# Side-chain substitutions in a minibinder against a DUF1653 protein

The target is a DUF1653 domain-containing protein from Burkholderiaceae, possibly a single domain of the full protein. The site spans an N-terminal helix, the loop after it and a neighbouring β-sheet.

Target sequence: MQDTDIDAIRQAFALVGEFGEGKTPRYKVASEAEALKLATHRHYKGGLYRRIFEAKHSEIDEIMTVYVHIWPHDTSPWVRPAEMFHGRLEDERVRFAPLAGS

Starting minibinder, 91 residues: RSAAEYRRSASLILRLDPETGEIRVLRLGKPEGSAERLEQAIEWMRGIRRLAREHGVRLLSLKAYIGPKRAAVEVVVRHKGQEHPFLFELQ

Backbone model:
Amino acid sequence: MQDTDIDAIRQAFALVGEFGEGKTPRYKVASEAEALKLATHRHYKGGLYRRIFEAKHSEIDEIMTVYVHIWPHDTSPWVRPAEMFHGRLEDERVRFAPLAGS
Amino acid sequence: RSAAEYRRSASLILRLDPETGEIRVLRLGKPEGSAERLEQAIEWMRGIRRLAREHGVRLLSLKAYIGPKRAAVEVVVRHKGQEHPFLFELQ
């Protein structure tokens, strides 16, 4: 049953991706109001972002925050040291301020 | 497209540890790809790990290659002494 088993495994893993596709948020939005429904943070310059998760960097002993720029303009993924993502500027403003309900 | 092509063009490479579920960044560039593909890739890897653990399938590797134009998830399964790489492309 080796070939049959491995083919069944591949198909099951493929279905994981197909089944989850409709549940992933669409980050392309037409307005700031729509972006606010997806965002978790606001950057001090005004842009809206969503923090996805944190992960350790494989080559340096540092926690990284993985996040997405949503608004304004094009969306894009970003990675930054967690200390910087959650940190403050020298004038004490929060670099990425958590939004209510996030 | 092959896994090597995705790895070469990726600006961000993630690995999910099959044993712990911990994600590590293997390559960090300035990602210019789709935010949706990034989240989809992460959830695909997590779902594959969950399913593999539930059914006793041994995973050797789970990686996501995120590039400006495209993304993919690579899975390496060990089955009856042989390694089987799978590549799942994101739309």

All structures and shifts in binding described here are computed predictions, with no measurement to confirm them. Each step modifies the baseline, meaning the best design so far. Substitutions are always in the binder, and target residues are labelled as such.

## Step 1: Q40N

Q40N leaves predicted affinity about the same and is not kept. Q40, in the binder's second helix, rests against target T24, while the shorter asparagine only grazes target G22. The glutamine's contact seems to contribute little.

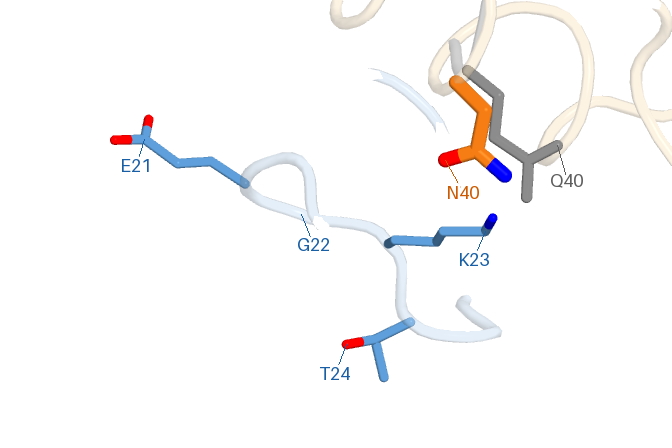
Q40N near target E21, G22 and T24, with the old side chain gray, the new one orange and target residues blue. Throughout, dashed lines are the polar contacts of just the one model drawn; some don't hold up in repeat predictions, and the text doesn't count them.

## Step 2: F86Q

With F86Q, predicted affinity falls, so F86 stays. Its ring extends from the binder's fifth strand to cover I6, I9, R10 and F13 on the target helix. Glutamine has no reliably modelled position, and its polar amide probably suits this greasy patch poorly.

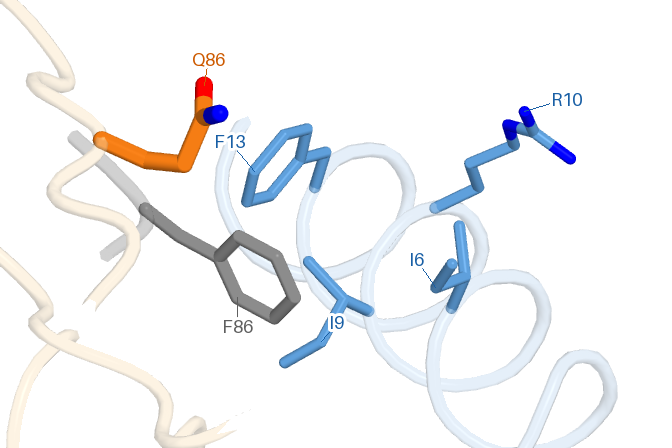
F86Q beside target I6, I9, R10 and F13.

## Step 3: P31T + F86L

P31T + F86L is predicted to be harmless, and the baseline stands. P31, in a binder loop, skims target S76 and P77; threonine contacts target P77 and W78 and hydrogen-bonds to the former's backbone. L86 retains target R10 and F13 but loses I6 and I9. A gain may offset a loss, though neither substitution is tested alone.

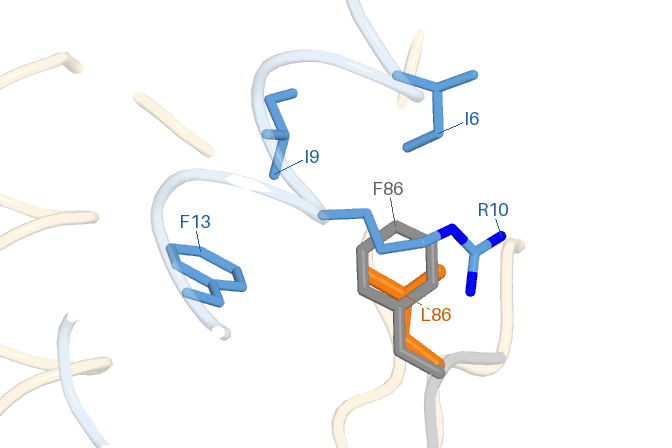
F86L beside target I6, I9, R10 and F13.

## Step 4: L26F + F86V

The modelled interaction gets weaker with L26F + F86V, and both are dropped. L26, on the binder's second strand, only brushes target S58, and neither new side chain is placed with confidence. Valine may be too short to replace the ring at 86, but F26 could share the blame.

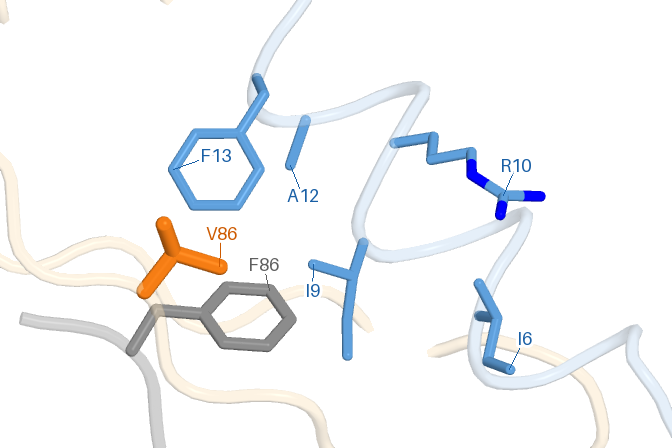
F86V with target I6, I9, R10, A12 and F13.

## Step 5: V25I

V25I is predicted to bind more tightly and becomes the baseline. This second-strand residue already hydrogen-bonds through its backbone to target K56 and S58. Isoleucine keeps those bonds and, being one carbon larger, nestles against target A55, H57 and M64, which likely explains the gain. Elsewhere, binder L14 picks up target F53, while binder L12 leaves target V79.

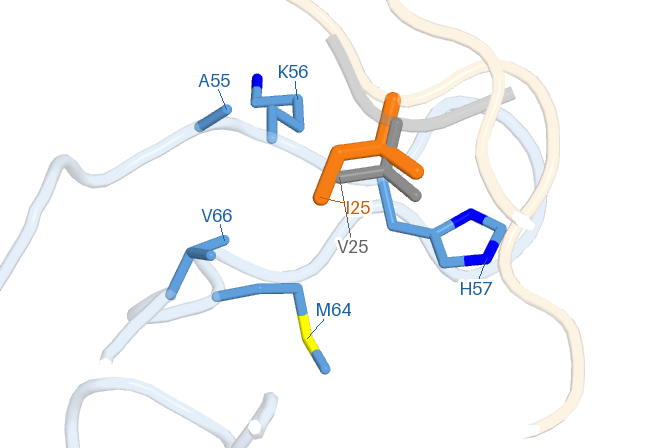
V25I among target A55, K56, H57, M64 and V66.

## Step 6: F86R

F86R is predicted to be harmful and is discarded. Arginine finds no clear placement where phenylalanine covers the target helix. A flexible, charged side chain is presumably a poor partner for target I6, I9 and F13, especially beside the positive target R10.

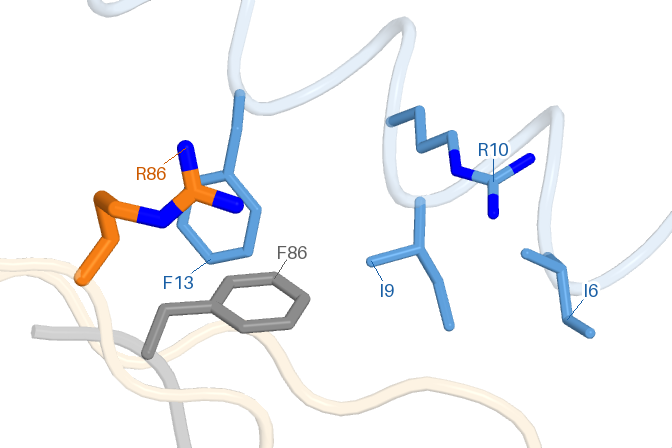
F86R beside target I6, I9, R10 and F13.

## Step 7: I42V

Predicted affinity rises with I42V, which joins the baseline. Both side chains lean from the binder's second helix onto target F53, and binder H55 gains a contact with target M1. Valine may fit more comfortably, but the contacts give no clear explanation.

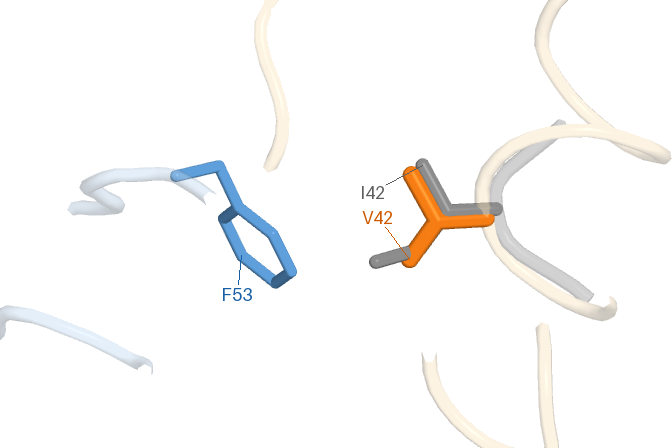
I42V against target F53.

## Step 8: Q40A

Q40A makes no appreciable difference to predicted binding, so Q40 remains. Alanine gives up close contact with target T24 and merely skirts it and target E21. As with asparagine, shortening this side chain appears to cost little.

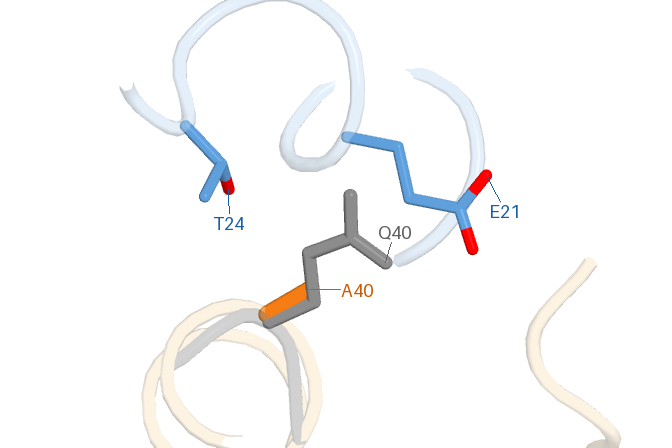
Q40A near target E21 and T24.

## Step 9: H79E

The modelled interaction holds steady with H79E, which is not adopted. H79, on the binder's fourth strand, contacts target I6 and I9 and hydrogen-bonds to the backbone of target T4. Glutamate keeps only target I6 and approaches the like-charged target D5, while binder H55 loses target M1. These apparent drawbacks suggest a forgiving edge of the interface.

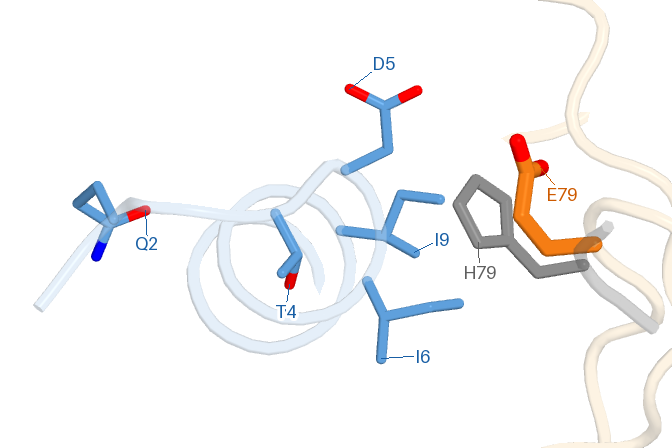
H79E with target T4, D5, I6 and I9.

## Step 10: I23L + P31L

Predicted affinity rises sharply with I23L + P31L, and both enter the baseline. On the second strand, L23 keeps target F53 but loses target A55. Where P31 hardly reaches target P77, leucine lies across target P77, W78 and V79. Target E21 also gains a contact with binder E43 and a salt bridge with binder R50. The added hydrophobic coverage at 31 is a plausible cause, but the pair's effects cannot be separated.

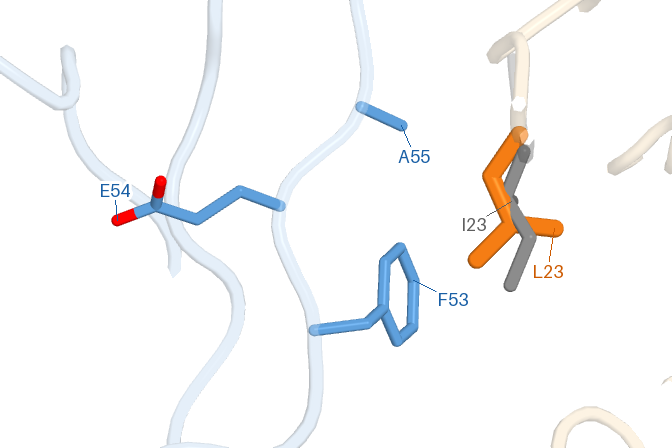
I23L beside target F53, E54 and A55.

## Step 11: I25S

I25S is predicted to bind far more weakly, so I25 stays. Serine preserves the backbone hydrogen bonds but loses the packing against target A55, H57 and M64. Backbone pairing apparently needs nonpolar bulk alongside it, and new contacts from binder R24 and L28 do not compensate.

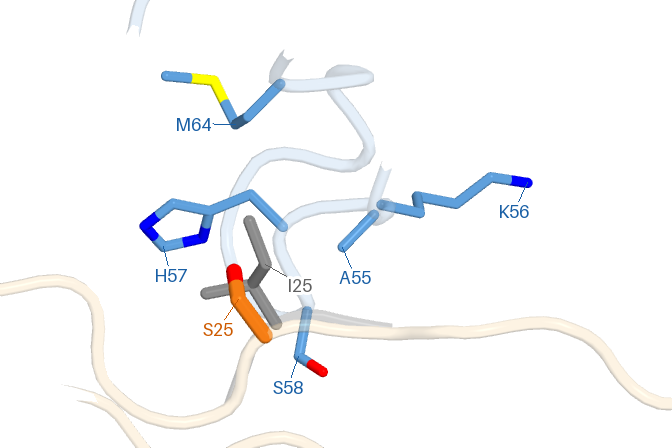
I25S among target A55, K56, H57, S58 and M64.

## Step 12: I25Q + L26Y

With I25Q + L26Y, the modelled interaction gets much weaker, and neither is kept. Q25 retains the backbone pairing, touches target A55 and M64 and adds a hydrogen bond to the A55 backbone, but loses target H57. Y26 settles against target S58, while binder L28 loses target H57 and V79. Burying a polar amide may cost more than the new bond repays, although tyrosine could also contribute.

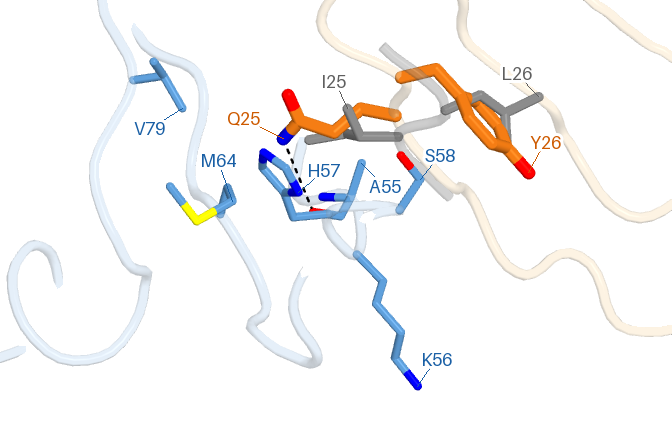
I25Q + L26Y with target A55, H57, S58, M64 and V79.

## Step 13: I25V + H79K

Predicted affinity falls steeply with I25V + H79K, leaving the baseline unchanged. V25 holds the backbone bonds and target H57 but loses target A55 and M64. K79 keeps target I6 and loses target I9. Step 5 suggests that valine accounts for part of the drop; lysine's share is unknown.

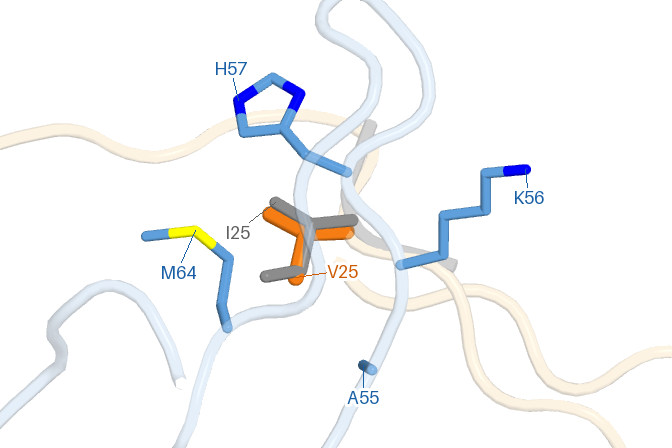
I25V among target A55, K56, H57 and M64.

## Step 14: L28A + G47S

L28A + G47S is predicted to be helpful, and both are carried forward. A28, on the second strand, keeps target V79 but releases target H57. In the second helix, S47 rests on target V16, which glycine scarcely reaches.

Binder R24 gains target K56, and binder E43 shifts from target E21 to T24. Binder I25 loses one hydrogen bond to target S58, and binder E39 loses a salt bridge to target R50. These mixed changes single out neither substitution as the cause.

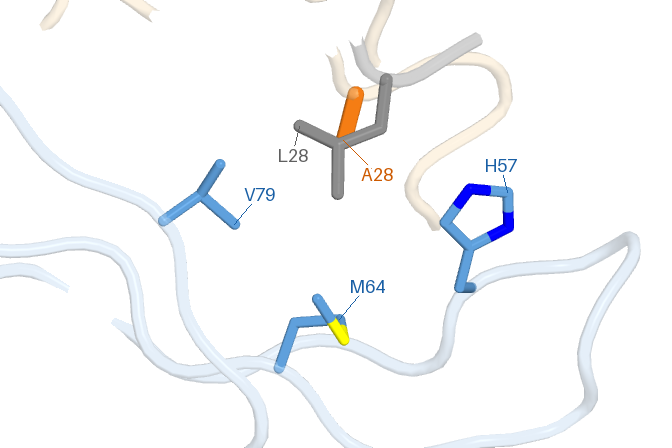
L28A near target H57, M64 and V79.

## Step 15: L59R + F88M

The L59R + F88M variant is predicted to bind more weakly and is set aside. L59, in a binder loop, touches target F13, whereas arginine makes no lasting contact. On the fifth strand, M88 keeps target F13 but trades target R10 and A14 for V16. Binder W44 also gains target V16, losing target A14 and its hydrogen bond to the F13 backbone. Together, the substitutions probably loosen the hydrophobic cluster around target F13.

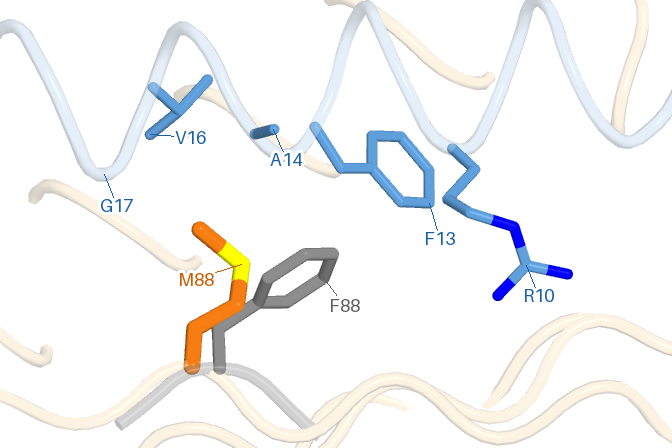
F88M with target R10, F13, A14 and V16.

## Step 16: S47G

S47G is predicted to be harmless but no improvement, so S47 remains. Glycine largely gives up target V16, which binder W44 and I48 now contact instead. Serine therefore looks dispensable, hinting that L28A matters more in step 14.

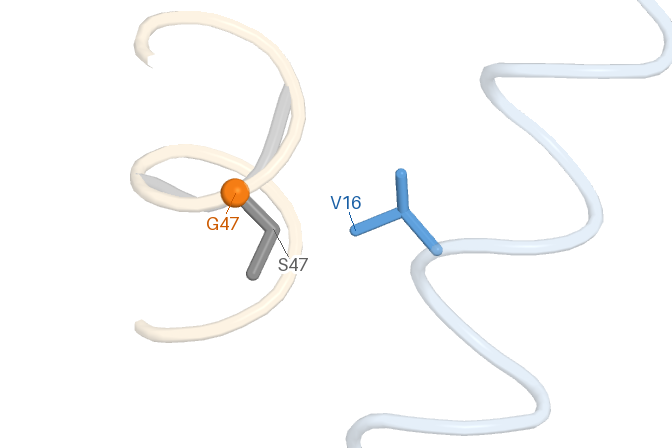
S47G next to target V16.

## Step 17: F86Y

Predicted affinity falls with F86Y, and the baseline keeps F86. Tyrosine maintains none of phenylalanine's contacts with target I6, I9, R10 and F13 consistently. Its extra hydroxyl may lack room or a hydrogen-bond partner there.

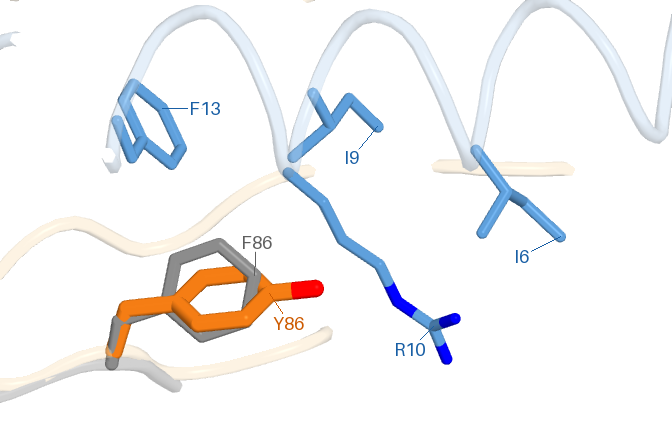
F86Y beside target I6, I9, R10 and F13.

## What this target wants from a binder

The best design comes from step 14 and carries I23L + V25I + L28A + P31L + I42V + G47S. It is predicted to bind far more tightly than the start, with a confidently modelled interface.

Final sequence: RSAAEYRRSASLILRLDPETGELRILRAGKLEGSAERLEQAVEWMRSIRRLAREHGVRLLSLKAYIGPKRAAVEVVVRHKGQEHPFLFELQ

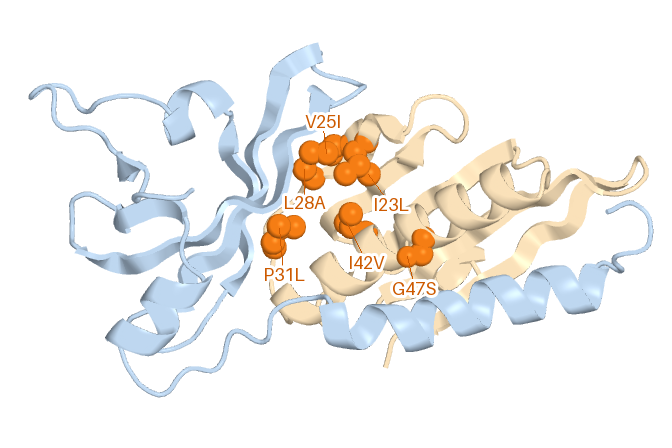
The final complex, with the target pale blue, the binder pale orange and side chains that differ from the start as orange spheres.

Along the target sheet, the predictions favor backbone pairing with target K56 and S58, backed by isoleucine at binder position 25 against target A55, H57 and M64. They also favor the binder leucines at 23 and 31 as a pair, contacting target F53 and P77 to V79 respectively. Bigger is not always better: valine is preferred to isoleucine at 42, and alanine suffices at 28.

On the target helix, they favor a hydrophobic cluster around target F13, with phenylalanine at binder position 86 and the L59 and F88 pair retained. Leucine at 86 is tolerated alongside P31T. Binder positions 40 and 47 look permissive, and 79 accepts glutamate.

The predictions argue against smaller or polar side chains at 25, against glutamine, arginine or tyrosine at 86, and against combining L59R with F88M.